# Nanobody variants against ClpS

The target is the bacterial ATP-dependent Clp protease adaptor protein ClpS.

Target sequence: MGIGFEVEVEKDVQTYIPAKVVVYNDDWHTFEEVIYQIMKAIKCDLETAQNLTWEIHTKGKAVVYEGDFEEALKVANILEEIDLSVEIIL

Starting nanobody, numbered sequentially along the chain: QWQLVESGGGLVQAGGSLRLSCTASGFILRNLVIGWYRQTAGNEREWVAFILIFGNTIYADSVKGRFTISRDNAKNTVYLQMNSLKPEDTAVYYCAATKGLSTGGYHWGQGTPVTVSS

Co-folded model of the target and the binder:
């Protein structure tokens, strides 16, 4: 019979911090790579990802996600899996 | 030799229409980002209309509803139907194709001039 004890862990205070995820243009990726990774990261349809990729292409950057900071971190991590240049703006 | 050859430019009165064509030789347009830029004197080239790699079309705000881009893969040709033309559409129109995210990777045509008189 073992000794049991209960550890109370305080729930983390849920904090909403608005954030934007920005992807920058580069000389190394193709349209196809970027489109598929944006679809994976923000779970959008093909048309949305193509339009965002076009904006990155023509304007040098695009905001691909705007929302909660914790979700923005997940989005940024997925985009960085293929070495995209990503910035989170608070 | 990889080439893009434009045709169909010319002089037209305001309110008129033109159809530009761009035919590729030496490579296949089907899996590329392909479309049109234009350039007025003293300005940088600006994009006008493109077909993206999965077939979606995109237009600059200044031409939406007036211009239509299409592709005929059998002829390895892309078209720009320009309707309701305005004097501000006067420019040299360039066909351009790429796979890359960077604008530095475009293949460019020679350009075809379009003049819209009032």
């Amino acid at each position: 019979m073992g000794i049991g004890f209960e550890v109370e862990v305080e729930k983390d205070v849920q904090t909403y911090i608005p954030a934007k995820v920005v992807v920058y243009n580069d000389d190394w990726h193709t349209f196809e790579e970027v489109i598929y990774q944006i679809m994976k990261a923000i779970k959008c349809d093909l048309e949305t990802a193509q339009n965002l990729t076009w904006e990155i292409h023509t304007k040098g950057k695009a905001v691909v996600y705007e929302g909660d900071f914790e979700e923005a971190l997940k989005v940024a991590n997925i985009l960085e899996e293929i070495d995209l240049s990503v910035e989170i703006i608070l | 030799q990889w080439q893009l050859v434009e045709s169909g430019g010319g002089l037209v009165q305001a309110g008129g229409s033109l159809r530009l064509s761009c035919t590729a030789s030496g490579f296949i347009l089907r899996n590329l980002v392909i479309g049109w830029y234009r350039q007025t004197a003293g300005n940088e080239r600006e994009w006008v209309a493109f077909i993206l790699i999965f077939g979606n079309t995109i237009y600059a705000d200044s031409v939406k509803g007036r211009f239509t881009i299409s592709r005929d893969n059998a002829k390895n040709t892309v078209y720009l139907q320009m309707n309701s033309l305005k004097p501000e559409d006067t420019a040299v129109y360039y066909c351009a194709a790429t796979k890359g995210l960077s604008t530095g990777g475009y293949h460019w045509g020679q350009g075809t001039p379009v003049t819209v008189s009032s």

All structures and binding effects here are computed predictions rather than measurements.

1. The first step makes Lys99Glu and Gly100Thr in the binder's CDR3. Lys99 shares a backbone-to-backbone hydrogen bond with target Phe31, while Gly100 only grazes target His29, Thr30, Phe31 and His57. As a result of the pair, predicted affinity is essentially neither gained nor lost, so the starting design remains the incumbent, the best so far. Glu99 keeps the bond, plausibly because it needs no particular side chain. Thr100 stays peripheral, and binder Ser102 loses its hydrogen bond to target Asp27.

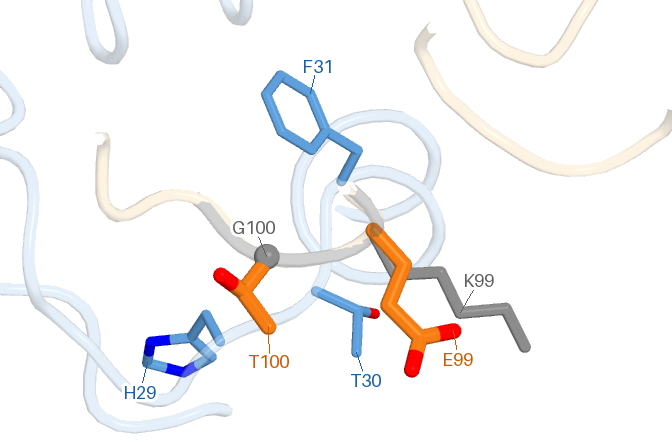
Lys99Glu and Gly100Thr near target His29, Thr30 and Phe31, with old side chains gray, new ones orange and target residues blue. Throughout, dashed lines are the polar contacts of just the one model drawn; some don't hold up in repeat predictions, and the text doesn't count them.

2. Next come Ile34Met in CDR1 and Ile53Pro in CDR2. Binder Ile34 has no steady target contact, whereas Ile53 rests against target Phe31 and Glu32. The predicted outcome is a large loss of affinity, and neither substitution is kept. No reliable bound arrangement emerges. Proline may distort CDR2, though Met34 could also disturb the nanobody's fold.

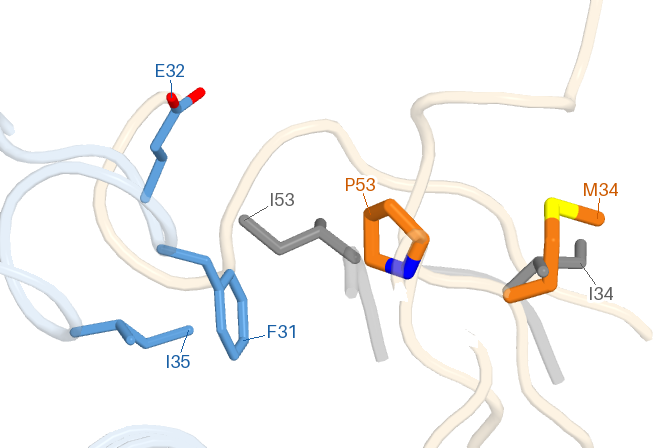
Ile34Met and Ile53Pro, overlaid on the incumbent's pose, with target Phe31, Glu32 and Ile35.

3. Val33Leu is paired with Leu101Asn. Binder Val33 touches target Phe31; Leu101 nestles against target Asn25, Val34 and Ile56, its backbone hydrogen-bonding to target His29 and His57. If you make both substitutions, predicted binding goes down sharply, so the incumbent stands. The new contacts are uncertain, but a short, polar asparagine probably suits the target's valine and isoleucine poorly.

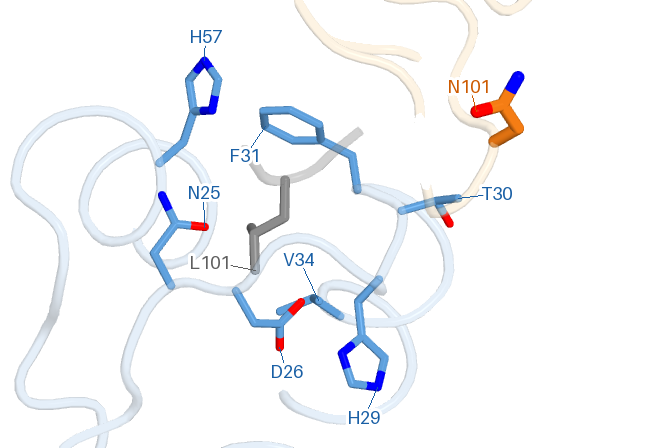
Leu101Asn, overlaid on the incumbent's pose, near target Asn25, His29, Val34 and His57.

4. Tyr106Gln alone replaces a CDR3 residue that both lies against target His57 and hydrogen-bonds to it. It renders the binder far less potent in predicted binding and is dropped. The variant cannot be placed with confidence. Glutamine can still form hydrogen bonds, so the missing ingredient is likely the ring's flat surface or reach.

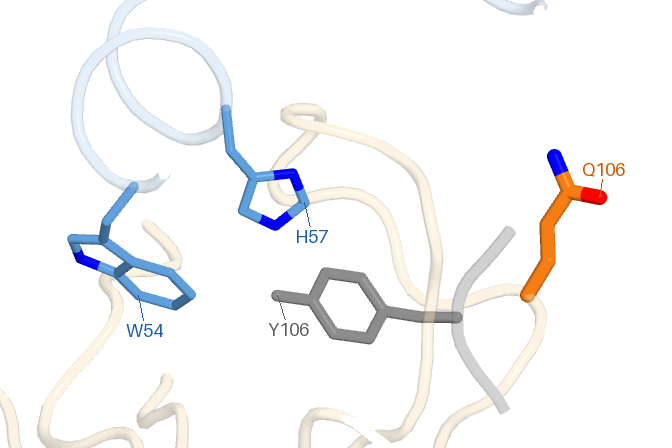
Tyr106Gln, overlaid on the incumbent's pose, beside target Trp54 and His57.

5. This step combines Leu52Lys and Thr103Ser. Binder Leu52 sits against target Gln50 and Trp54, and Thr103 against target His57. Basically, the pair pushes predicted binding far downward, leaving the incumbent in place. The complex is unresolved, but putting a charge where leucine covered tryptophan could be costly, as could removing threonine's methyl group.

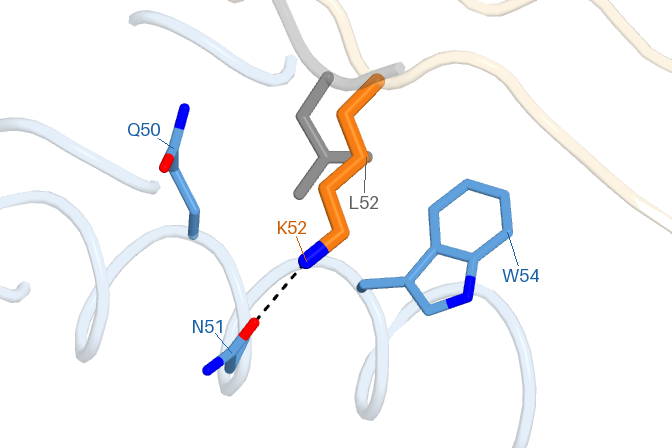
Leu52Lys beside target Gln50, Asn51 and Trp54.

6. Val33Ala and Ile58Phe alter binder residues that contact target Phe31 and Trp54, respectively. As far as predicted binding goes, the pair is detrimental and is set aside. There is no dependable model of the new contacts. Alanine may leave a gap, or phenylalanine may crowd the target's tryptophan.

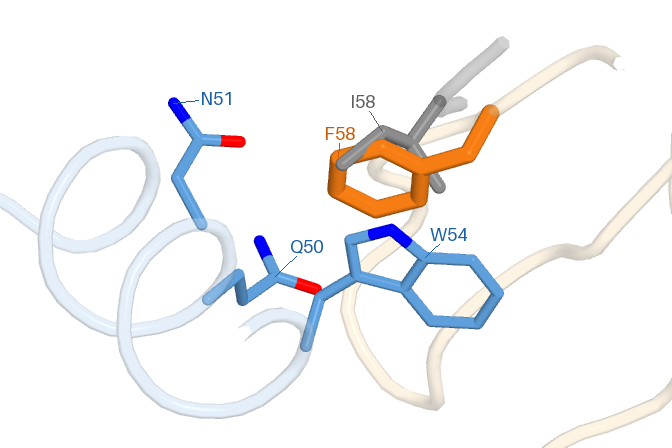
Ile58Phe beside target Gln50, Asn51 and Trp54.

7. Ile53Pro now accompanies Tyr106Ile. Binder Ile53 touches target Phe31 and Glu32, and Tyr106 engages target His57. As a result of these substitutions, much predicted affinity is lost, and the incumbent stays. With no trustworthy pose, both are suspects: proline constrains the backbone, and isoleucine has neither tyrosine's ring nor its hydroxyl.

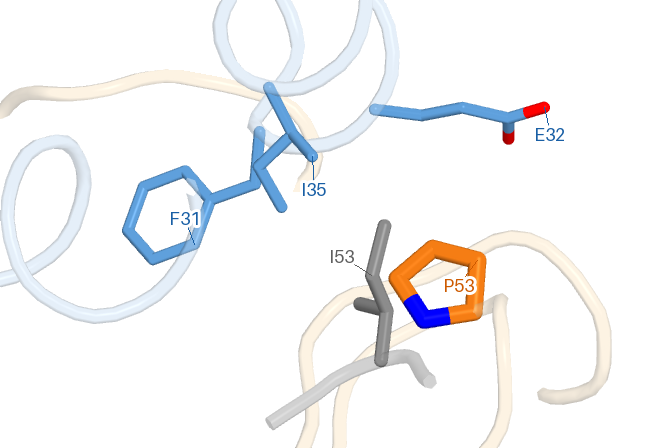
Ile53Pro near target Phe31, Glu32 and Ile35.

8. Val33Ile joins Tyr106Gln, changing the binder's partners for target Phe31 and His57. The predicted outcome is a large loss of affinity, so neither is carried forward. The binding geometry is again uncertain. Tyr106Gln did similar damage alone, so this says little about Ile33 except that it offers no rescue.

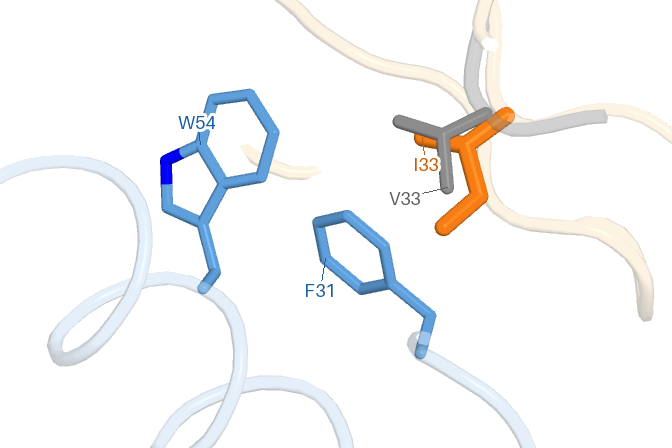
Val33Ile, overlaid on the incumbent's pose, near target Phe31 and Trp54.

9. Ile58Gln comes with Gly100Asn. Binder Ile58 leans on target Trp54, while Gly100 skims target His29, Thr30, Phe31 and His57. If you make both substitutions, predicted binding goes up greatly, and this variant becomes the incumbent. Gln58 still touches target Trp54 and adds a hydrogen bond to target Asn51, and the backbone of binder Asn56 gains one to target Gln50. Asn100 makes only glancing contact. Glutamine plausibly fits because its methylenes can cover the ring while its amide reaches a polar partner, but the two substitutions are not tested separately.

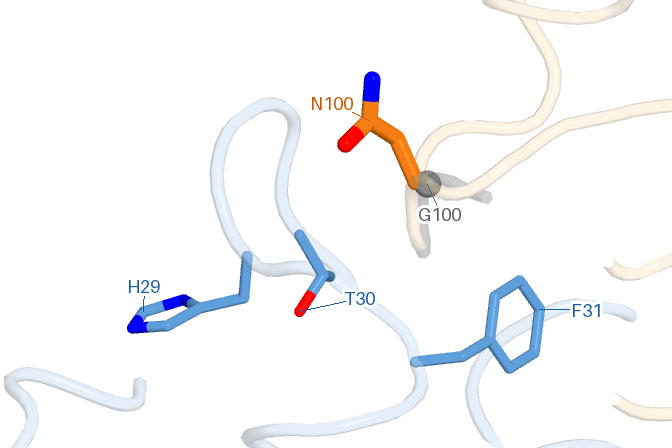
Gly100Asn near target His29, Thr30 and Phe31.

10. Gln58Ser and Asn100Gln revisit those positions. Binder Gln58 engages target Asn51 and Trp54, and Asn100 brushes the region around target His29. The pair renders the binder much less potent in predicted binding, so Gln58 and Asn100 stay. Ser58 touches and hydrogen-bonds to target Trp54 but lacks the bond to target Asn51. Elsewhere, CDR2's hydrogen bonds rearrange, binder Val33 gains contact with target Trp54, and binder Leu101 loses target Val34. The binder may be seated less favorably overall.

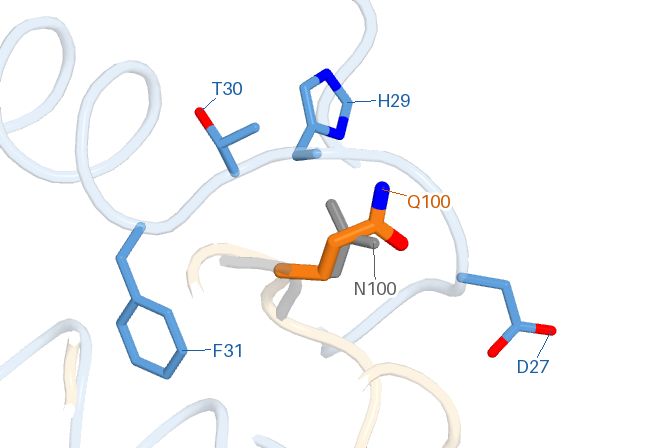
Asn100Gln near target Asp27, His29, Thr30 and Phe31.

11. Ile53Gln and Thr103Val are next. Binder Ile53 contacts target Phe31 and Glu32, and Thr103 contacts target His57. Basically, they push predicted binding steeply downward and are discarded. No convincing complex results. Glutamine may be too polar beside the target's phenylalanine, though the loss of threonine's hydroxyl could also matter.

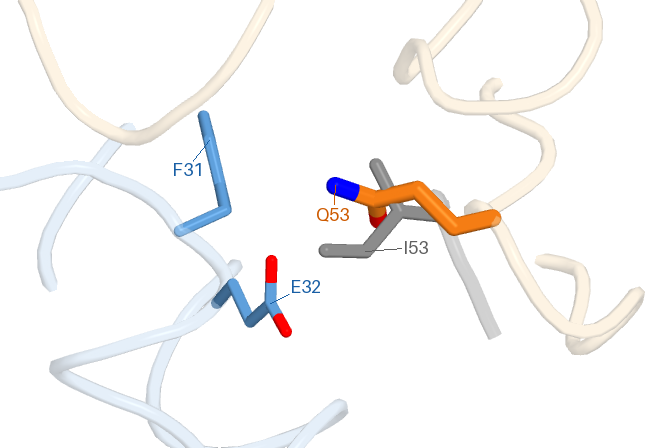
Ile53Gln, overlaid on the incumbent's pose, beside target Phe31 and Glu32.

12. Leu52Arg and Phe54Asn both fall in CDR2. Binder Leu52 meets target Gln50 and Trp54, while Phe54 spreads across target Glu32, Ile35, Tyr36, Leu46 and Gln50. As far as predicted binding goes, the pair is severely detrimental, and the incumbent holds. The new contacts cannot be assigned, but charged and polar replacements probably cover this largely hydrophobic helical surface poorly.

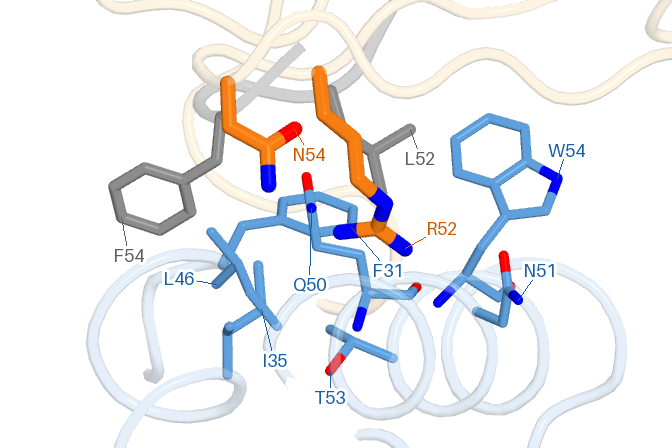
Leu52Arg and Phe54Asn, overlaid on the incumbent's pose, near target Ile35, Leu46, Gln50 and Trp54.

13. Val33Tyr enlarges the binder residue facing target Phe31, and Phe54Ala shrinks the one facing target Ile35, Tyr36 and Leu46. As a result, a great deal of predicted affinity is lost, and neither is retained. The pose is unreliable. Alanine presumably leaves the hydrophobic patch uncovered, and tyrosine may be too bulky.

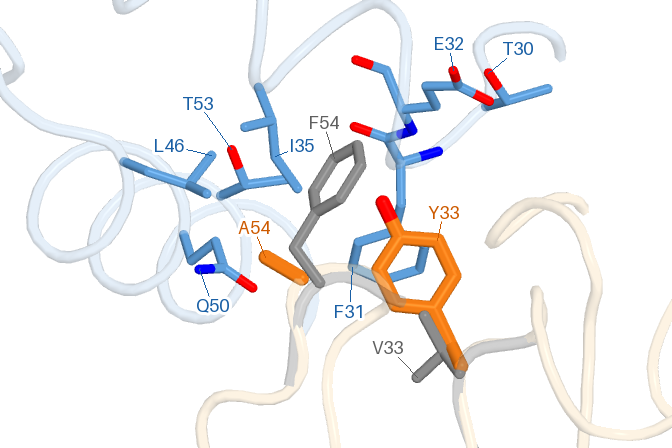
Val33Tyr and Phe54Ala, overlaid on the incumbent's pose, near target Phe31, Ile35, Leu46 and Gln50.

14. Asn56Ser is tested alone. In the incumbent, binder Asn56 hydrogen-bonds to target Glu47 and Asn51, and rests on target Gln50, to which its backbone also bonds. The predicted outcome is a loss of affinity, so asparagine stays. Ser56 keeps the bond to target Glu47 and the packing against Gln50, but drops the other bonds. Its short hydroxyl side chain likely cannot bridge partners as an amide does.

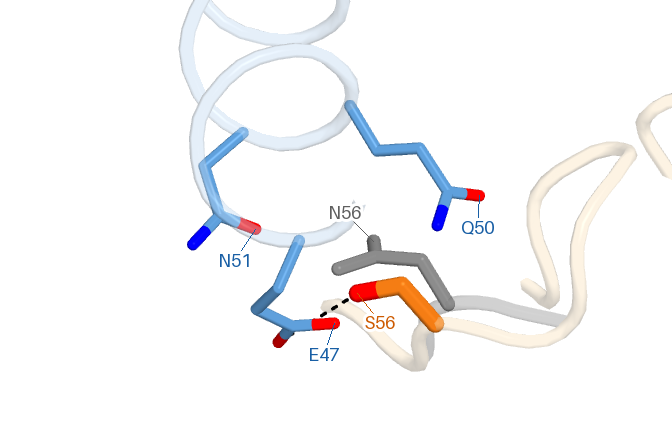
Asn56Ser beside target Glu47, Gln50 and Asn51.

15. Tyr106Arg swaps the binder's aromatic, hydrogen-bonding partner for target His57. If you make this substitution, predicted binding goes down a long way, and the incumbent is unchanged. No clear pose emerges. Arginine has both length and hydrogen-bond donors, which strengthens the inference that tyrosine's rigid ring matters.

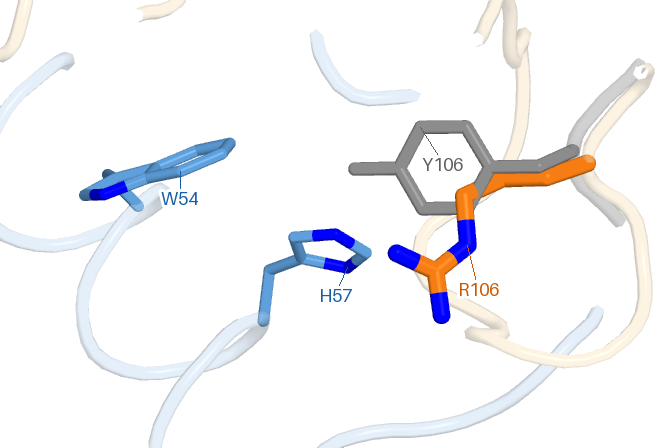
Tyr106Arg beside target Trp54 and His57.

16. Asn56His changes the binder residue linking target Glu47, Gln50 and Asn51. It renders the binder far less potent in predicted binding and is not kept. His56 still touches target Gln50 and bonds to target Asn51, but the Glu47 bond and the backbone bond to Gln50 vanish. Taken with serine, this suggests that asparagine's size and geometry are what sustain the whole network.

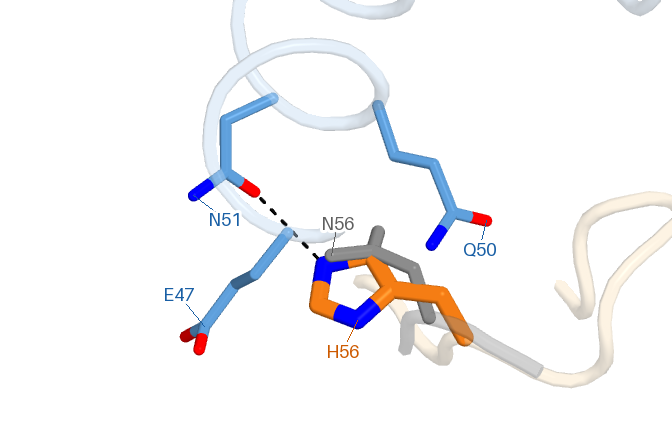
Asn56His beside target Glu47, Gln50 and Asn51.

17. Leu101Met replaces a CDR3 side chain that, in the incumbent, sits among target Asn25, Phe31, Val34 and Ile56. Basically, it pushes predicted binding upward, giving a new incumbent. Met101 preserves those contacts and the backbone hydrogen bonds to target Asn25, His29 and His57, and adds packing against target His29, Thr53 and His57. The longer, flexible, still nonpolar chain probably fills the pocket better, enough to outweigh binder Ser102 losing its bonds to target Asp26 and Asp27.

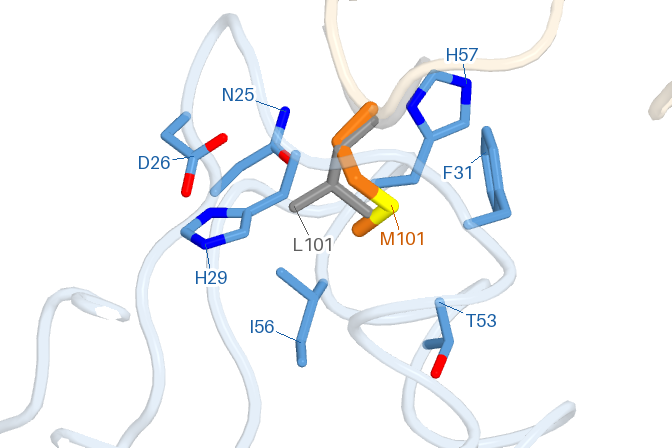
Leu101Met among target Asn25, His29, Phe31, Thr53, Ile56 and His57.

18. Asn100Lys is combined with Thr103Arg. Both binder residues now make only light contact, Asn100 with target Asp27, His29, Thr30 and Phe31, and Thr103 with target Asn25 and His57. As far as predicted binding goes, the pair is beneficial and is kept. Arg103 lies against target His57 and hydrogen-bonds to the backbone of target Thr58, while Lys100 remains peripheral. Binder Ser102 regains its bond to target Asp27, and binder Ile53 reaches target Ile35. Binder Phe54 gains a backbone bond to target Gln50 but loses contact with target Glu32. Arginine's reach may help, as may positive charge near the target's acidic loop, but neither substitution can be credited alone.

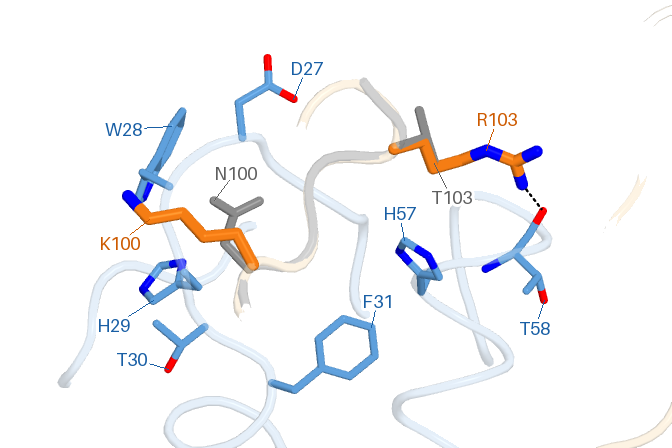
Asn100Lys and Thr103Arg near target Asp27, Trp28, His29, His57 and Thr58.

The best design overall carries Ile58Gln, Gly100Lys, Leu101Met and Thr103Arg relative to the start. It is predicted to bind far better, and its interface is modelled with confidence.

Final sequence: QWQLVESGGGLVQAGGSLRLSCTASGFILRNLVIGWYRQTAGNEREWVAFILIFGNTQYADSVKGRFTISRDNAKNTVYLQMNSLKPEDTAVYYCAATKKMSRGGYHWGQGTPVTVSS

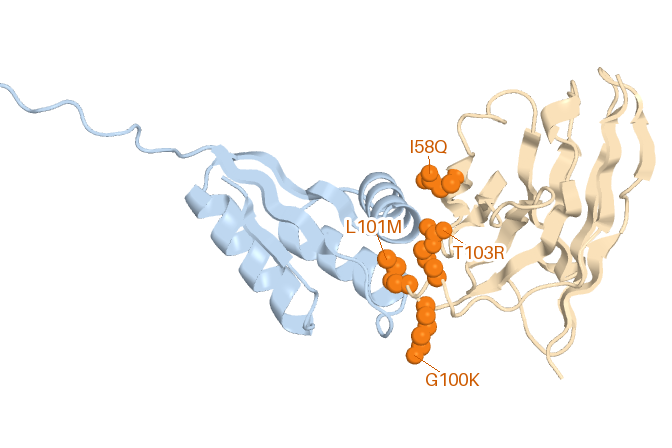
The whole final complex, with the target pale blue, the binder pale orange and side chains that differ from the start as orange spheres.

Against ClpS, the predictions favor nonpolar coverage of the helices, bordered by well-placed hydrogen bonds. The clearest preferences come from single substitutions in the binder: flexible, hydrophobic Met101 in the pocket by target Val34 and Ile56, aromatic Tyr106 against target His57, and the Asn56 amide between target Glu47 and Asn51.

Paired substitutions give less certain support for keeping binder Val33, Leu52, Ile53 and Phe54 over target Phe31, Ile35, Leu46 and Trp54. They also favor binder Gln58, which combines packing with a hydrogen bond, and the long, basic pair Lys100 and Arg103. Binder Trp47 and Phe50 also contact target Trp54, and binder Ser102 bonds to the acidic loop, but these positions are never varied.

The predictions argue against replacing binder Tyr106 or resizing Asn56. More tentatively, they disfavor proline at binder position 53, positive charge at 52, polar side chains at 53, 54 or 101, and trimming away the Phe54 ring.